Biochemist: A loop aspartate stands out at this site on our target, Group-specific protein from Bacillaceae, and a 93-residue minibinder reaches toward it.

The target sequence is MKFYIASSLSNKEQVRYLASRLEEKGFLHTYDWTKNENVNTLEKLAAIGEAEKAAVMDANFFILVLPGGFGSHTELGMAIGSGKRIYIYSASNEPFNPEKTTTFYHIDGISKFVGDFDQFVGHIIKMELAYNA

The starting binder is DLLEELEELLERLREMFNGRLDATIKPVDDGDDDDDKQTYEIEFTLDGNQYFWTVTRKNLPNFERMARVMVEEYLERRRRDRRRDRRDRRRRR

Predicted structure:
């Protein structure tokens, strides 16, 4: 099973930890954008955008680690549109407050988790292992 | 009736978690009488973590799978805590 993780650049360490935990269980990371460096031209941006688009489409499940920016939410839209299994993490319930939330978090079949990140990581691993059982 | 099935499932889950699971059901689309199009938001709170799931008739099996995973996570944590407690008693100094 292949995975893609969307988040903001400020969450690099959480993303790397989640990816390493999943890879230890035999899951395949479709694209590790945390390794991108010196993105300073439109040509590099376009190449990265194509790689990210292809990687979301190739994934079996998609993980959004909040907070995220416009790029990660664009990728969420791709995952929704292609029928991926979707998991959303937040450390607080604020992103899901009806006054601040987006309708796209609440679409049928999206799993949302608020709490301890390590427990979220363990939860995803169990969910995806049970999916194949 | 999807709501009745969900209420029964949540009651069984609350018993399995010994009352530690706080669970609520909220309808999302109140104006639709069609059972196949009824949508519910379920919120679980367990051990300081919140889980939210949007449930319809179509995805009910996926919700049931998620519920089983939560039970397994809970039971594994209880087993790990019991092993640690036994080890600590044997190593008292």
């Amino acid at each position: 099973m292949k995975f893609y993780i969307a988040s903001s650049l400020s969450n690099k360490e959480q993303v790397r930890y989640l990816a390493s935990r999943l890879e230890e269980k035999g899951f395949l990371h479709t694209y590790d954008w945390t390794k991108n460096e010196n993105v300073n031209t439109l040509e590099k941006l376009a190449a990265i955008g194509e790689a990210e688009k292809a990687a979301v489409m190739d994934a079996n499940f998609f993980i959004l680690v909040l907070p995220g920016g416009f790029g990660s939410h664009t990728e969420l839209g791709m995952a929704i549109g292609s029928g991926k299994r979707i998991y959303i993490y937040s450390a607080s319930n604020e992103p899901f407050n009806p006054e601040k939330t987006t309708t796209f978090y609440h679409i049928d079949g999206i799993s949302k988790f608020v709490g301890d990140f390590d427990q979220f990581v363990g939860h995803i691993i169990k969910m995806e292992l049970a999916y194949n059982a | 009736d999807l709501l009745e099935e969900l209420e029964e499932l949540l009651e069984r889950l609350r018993e399995m978690f010994n009352g530690r699971l706080d669970a609520t059901i909220k309808p999302v689309d109140d104006g639709d009488d069609d059972d196949d199009k009824q949508t519910y938001e379920i919120e679980f709170t367990l051990d300081g973590n919140q889980y939210f799931w949007t449930v319809t008739r179509k995805n009910l099996p996926n919700f049931e799978r998620m519920a089983r995973v939560m039970v397994e996570e809970y039971l594994e944590r209880r087993r790990r805590d019991r092993r640690r407690d036994r080890r600590d008693r044997r190593r008292r100094r």

How do they meet?

Structural biologist: The binder's third strand pairs with the target strand carrying K112 and V114. Its second helix lies against the target helix running from H123 to Y131, and the turn between those binder elements meets the aspartate, D108. All structures and binding outcomes here are predictions from modeled interfaces, not measurements. Each mutation is made on the best design so far, the template.

Biochemist: What does the binder mutation N49Y do?

Structural biologist: Predicted affinity is lower. On the third strand, N49 rests against the target's F113 and hydrogen-bonds to Q119 and the D116 backbone. Tyrosine probably cannot reproduce that compact amide's bonds, though the variant's placement is too uncertain to tell.

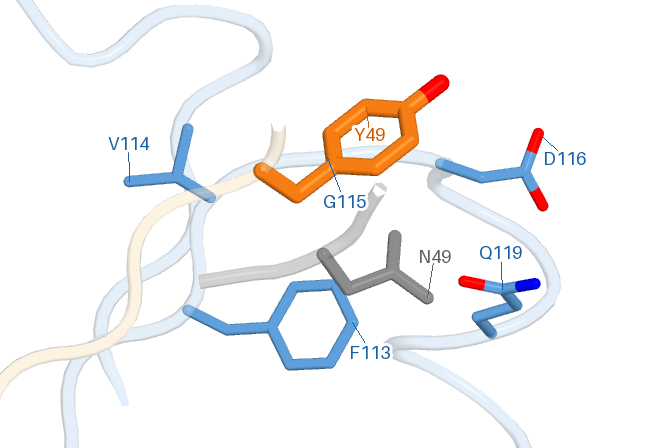
N49Y near target F113, D116 and Q119, with the old side chain gray, the new one orange and target residues blue. Throughout, dashed lines are the polar contacts of just the one model drawn; a bond that most other predictions lack is treated as absent in the text.

Biochemist: And F52L, on the same strand?

Structural biologist: That is a predicted gain, and it becomes the template. Leucine keeps the backbone hydrogen bond and packing with the target's K112. It gives up V114, which binder Q50 now touches, while binder W53 loses target I110. A smaller, flexible side chain may help the strands settle together, but the contacts alone don't explain the gain.

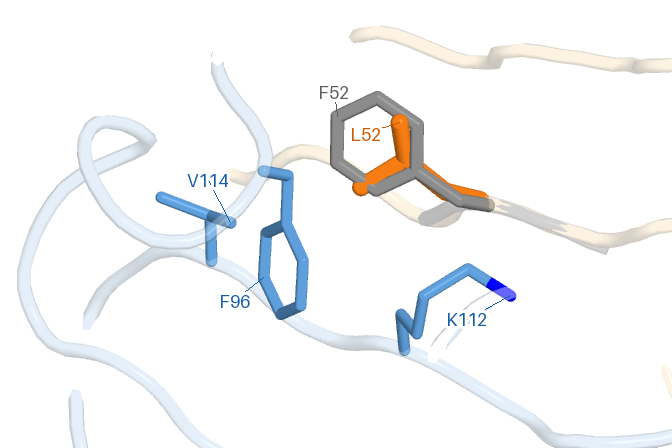
F52L with target F96, K112 and V114.

Biochemist: What about E11R, in the first helix?

Structural biologist: Predicted affinity is essentially unchanged. Neither residue makes lasting contact with the target, which is probably why reversing the charge matters so little. The template keeps E11.

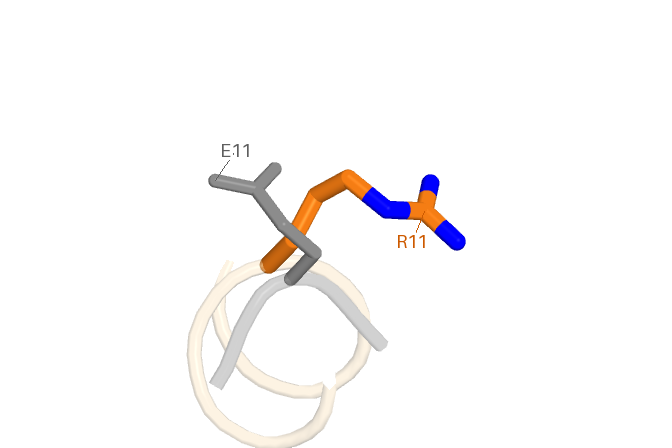
E11R, with no target residue near enough to draw.

Biochemist: How does R65K fare, in the second helix?

Structural biologist: The variant is expected to be a weaker binder, so it is dropped. Arginine lies against the target's A130 and Y131, whereas lysine only grazes them and M127. The charge is the same, which suggests that packing is what counts here.

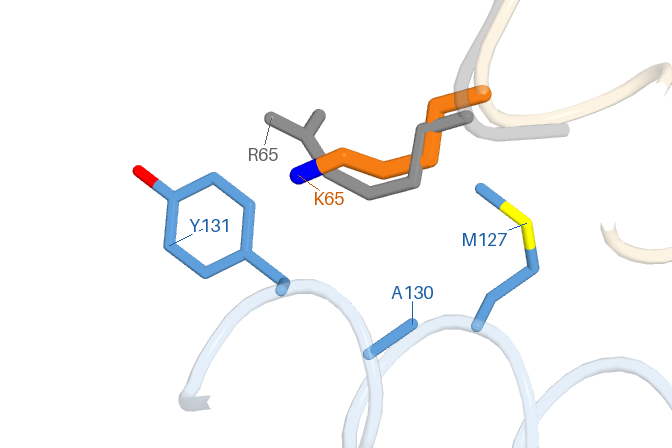
R65K with target M127, A130 and Y131.

Biochemist: What happens with T56Y, in the loop after the third strand?

Structural biologist: It is predicted to be severely damaging. Threonine sits against the target's D108 and hydrogen-bonds to it. Tyrosine carries its hydroxyl much farther out on a bulky ring and may not fit, but no reliable binding arrangement emerges to confirm that.

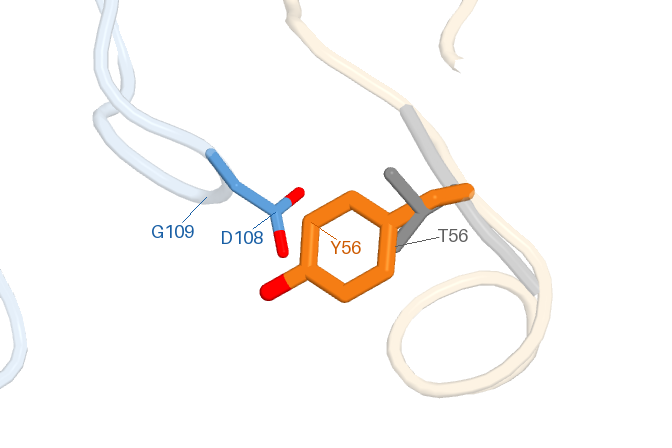
T56Y laid onto the earlier design's pose, with target D108 and G109.

Biochemist: And E76I, farther along the second helix?

Structural biologist: The predicted effect is negative. E76 forms a salt bridge with the target's K126, which uncharged isoleucine cannot make. That is the likely cause, although the model cannot place this variant with confidence. The glutamate stays.

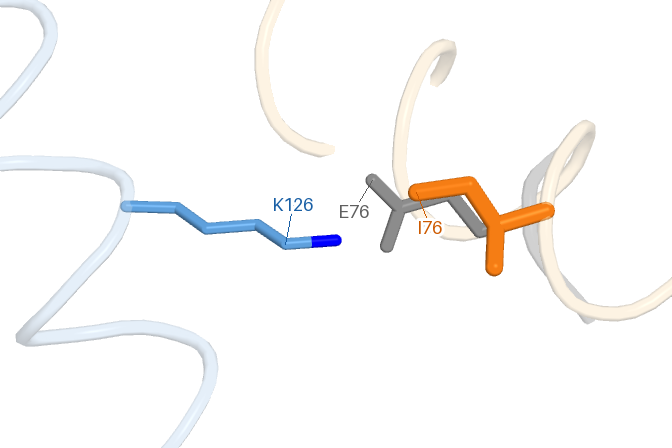
E76I with target K126.

Biochemist: What does L52M do?

Structural biologist: It is predicted to be tolerated, with no real change. Methionine keeps leucine's contacts with target K112 and also reaches F96 and V114. Touching more residues brings no evident benefit, and the template retains leucine.

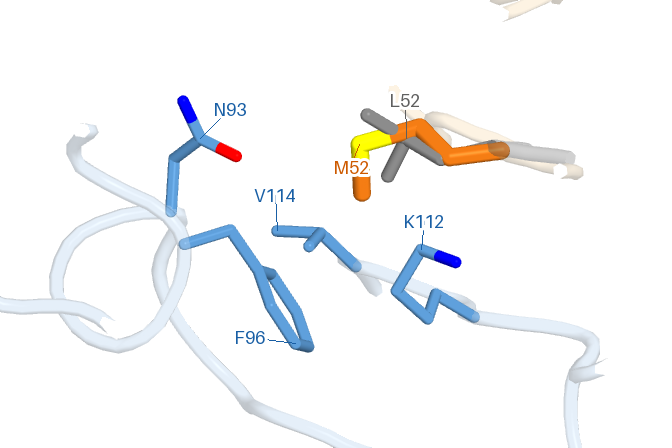
L52M with target N93, F96, K112 and V114.

Biochemist: How about R65L?

Structural biologist: Predicted affinity is higher, and this becomes the template. Leucine covers the target's A130 and Y131, just as arginine does. The advantage presumably lies in meeting a largely nonpolar patch without bringing a charge along, which also fits the result with lysine.

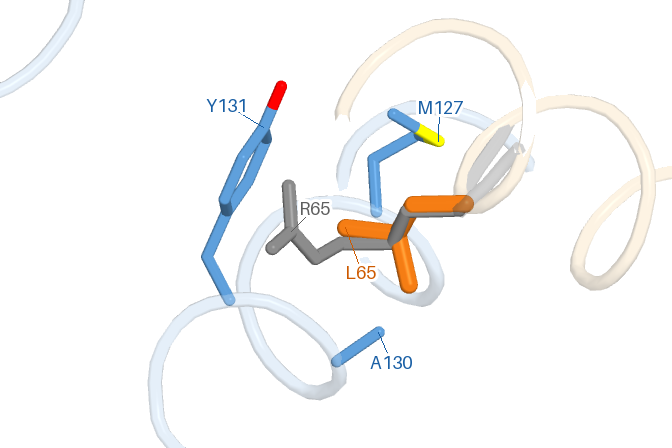
R65L with target M127, A130 and Y131.

Biochemist: And its neighbor, M66H?

Structural biologist: This is expected to be a stronger binder, so it is carried forward. Methionine packs against the target's M127. Histidine keeps that contact, adds Y87 and hydrogen-bonds to H123, so a ring that can both pack and bond seems to suit this partly polar spot. Elsewhere, binder L52 reaches F96, L65 reaches M127 and N62 bonds to Y131, while binder W53 loses G109 and R77 loses its bond to Q119.

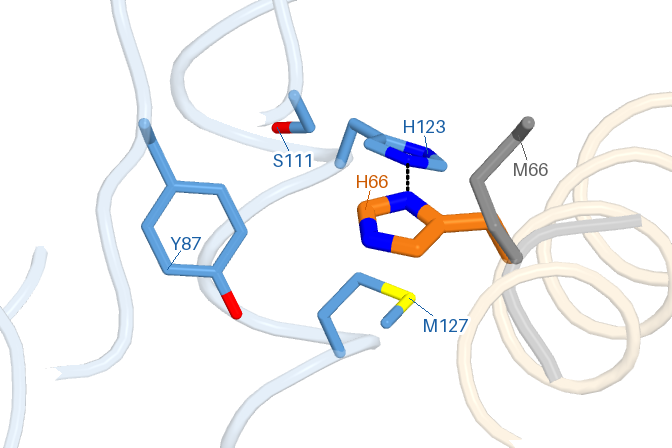
M66H with target Y87, S111, H123 and M127.

Biochemist: What comes of L65M?

Structural biologist: The predicted effect is neutral. Both side chains lie against the target's M127, A130 and Y131, so either nonpolar chain of moderate size appears to serve. Leucine remains.

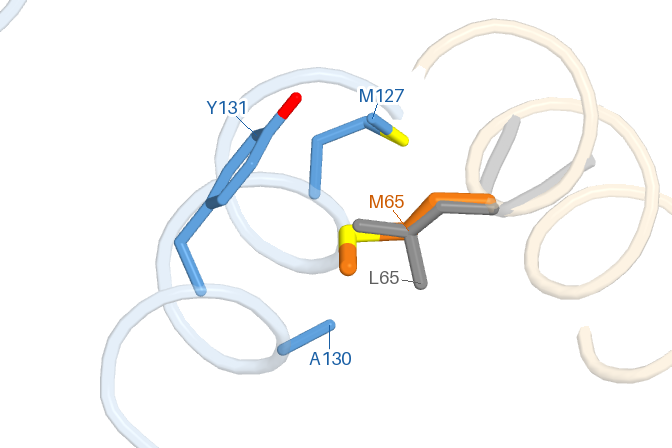
L65M with target M127, A130 and Y131.

Biochemist: And N59S, near the start of the second helix?

Structural biologist: The mutation is predicted to be advantageous and joins the template. Serine keeps asparagine's hydrogen bond to the target's D108 but no longer packs against it. Meanwhile, the backbone of binder T56 gains a bond to D108, and binder N62 gains one to the G109 backbone. The shorter side chain may let the target loop nestle closer.

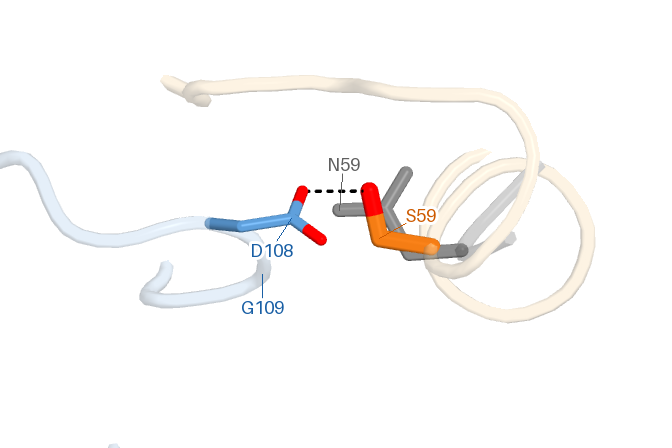
N59S with target D108 and G109.

Biochemist: What about K58R, next door?

Structural biologist: There is no appreciable predicted gain or loss. Lysine and arginine each only brush the target's D108, with no salt bridge despite the opposite charges. The template keeps lysine.

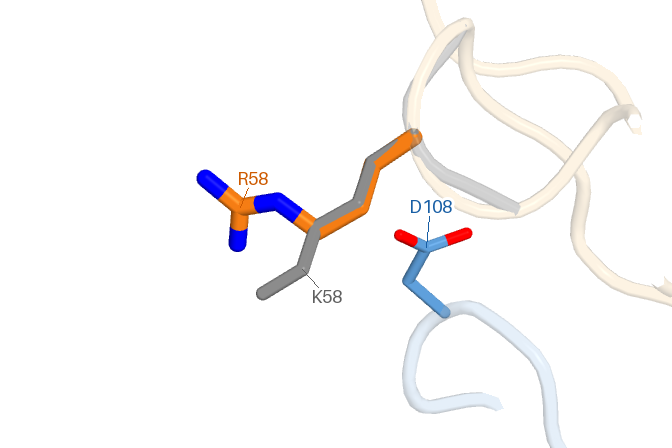
K58R with target D108.

Biochemist: How does the L65Y trial turn out?

Structural biologist: It gives a large predicted loss and is set aside. Tyrosine still covers the target's M127, A130 and Y131, and even adds hydrogen bonds to the backbone of M127 and Y131. However, binder N62 and E73 lose their bonds to the backbone of G109 and H123, respectively. The big ring may shift the helix, gaining locally at the expense of the wider interface.

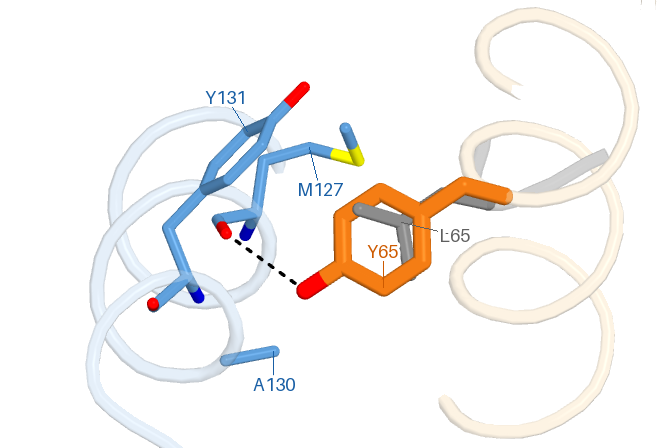
L65Y with target M127, A130 and Y131.

Biochemist: And H66V?

Structural biologist: Predicted affinity is much lower, so histidine stays. Valine touches the target's M127 but loses Y87 and the hydrogen bond to H123. Binder N62 and E73 again lose their bonds to the target backbone, and binder V69 comes away from H123. Valine is probably too short to fill this space, and it favors helices less than methionine does.

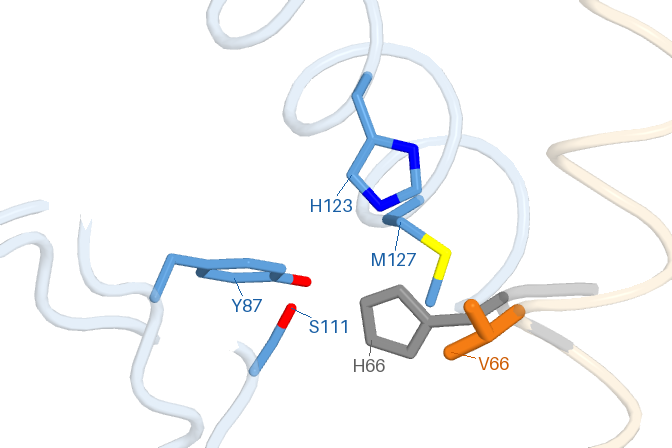
H66V with target Y87, S111, H123 and M127.

Biochemist: What does T56S do?

Structural biologist: Predicted affinity holds about level. Serine preserves the backbone and side-chain hydrogen bonds to the target's D108, losing only the packing. Set beside the tyrosine trial, this suggests that a small hydroxyl-bearing residue matters more than threonine's methyl group. The template keeps threonine.

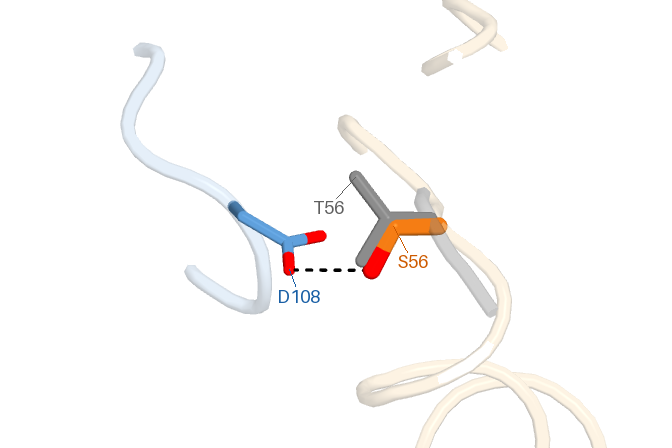
T56S with target D108.

Biochemist: How about T39L, in a binder loop?

Structural biologist: It is predicted to make little difference and is not adopted. Neither threonine nor leucine steadily touches the target, so the added hydrophobic surface has no apparent partner there.

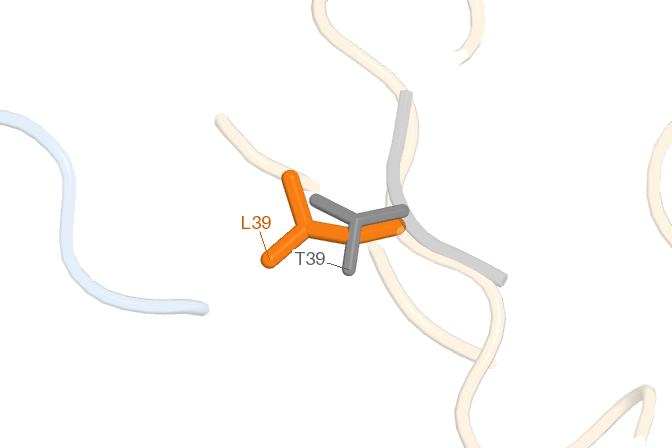
T39L, with no target residue within drawing range.

Biochemist: And D47N, in the loop before the third strand?

Structural biologist: The predicted effect is negligible, and aspartate stays. The position has no persistent contact with the target, whether it is charged or neutral.

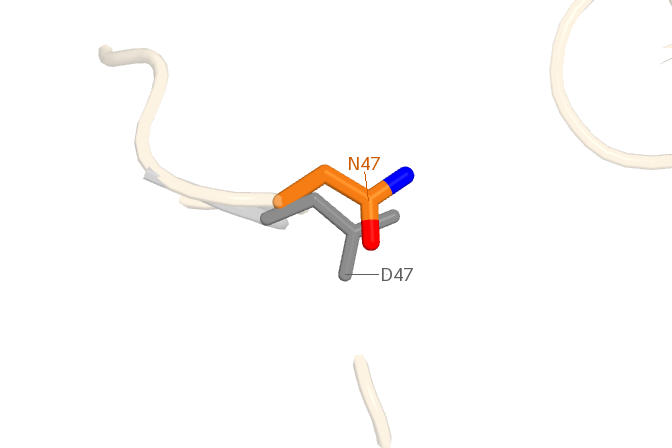
D47N, with no target residue close enough to show.

Biochemist: Which design comes out best overall?

Structural biologist: The template carrying F52L, N59S, R65L and M66H. It is expected to be a far stronger binder than the starting design, and its interface is modeled with confidence.

Its sequence is DLLEELEELLERLREMFNGRLDATIKPVDDGDDDDDKQTYEIEFTLDGNQYLWTVTRKSLPNFELHARVMVEEYLERRRRDRRRDRRDRRRRR

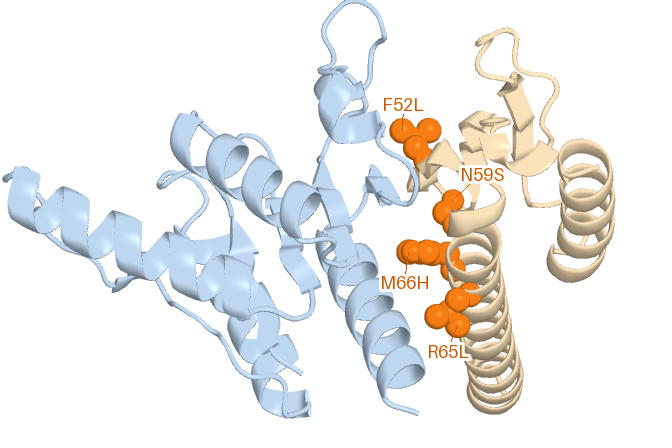
The whole final complex, with the target pale blue, the binder pale orange and the side chains that differ from the start as orange spheres.

Biochemist: So what does this target want from a binder?

Structural biologist: The predictions favor a paired strand with a closely fitted helix beside it. Binder residues 50, 52 and 54 make backbone bonds to target V114, K112 and G109. Along that strand, the preference is for asparagine at 49, facing D116 and Q119, and for leucine or methionine at 52. Around the target's D108, small hydroxyl-bearing residues do well: threonine or serine at binder position 56 and serine at 59.

On the binder helix, the predictions favor leucine or methionine at 65, against target M127, A130 and Y131, and histidine at 66, between Y87, H123 and M127. Glutamate at 76 pairs with target K126. Binder Y51, W53, N62, V69 and E73 also contribute contacts, though no trial varies them.

The choices predicted to do worse are tyrosine at 49, 56 or 65, a positive charge at 65, valine at 66 and isoleucine at 76. The substitutions at 11, 39, 47 and 58, away from the interface or at its fringe, offer little either way.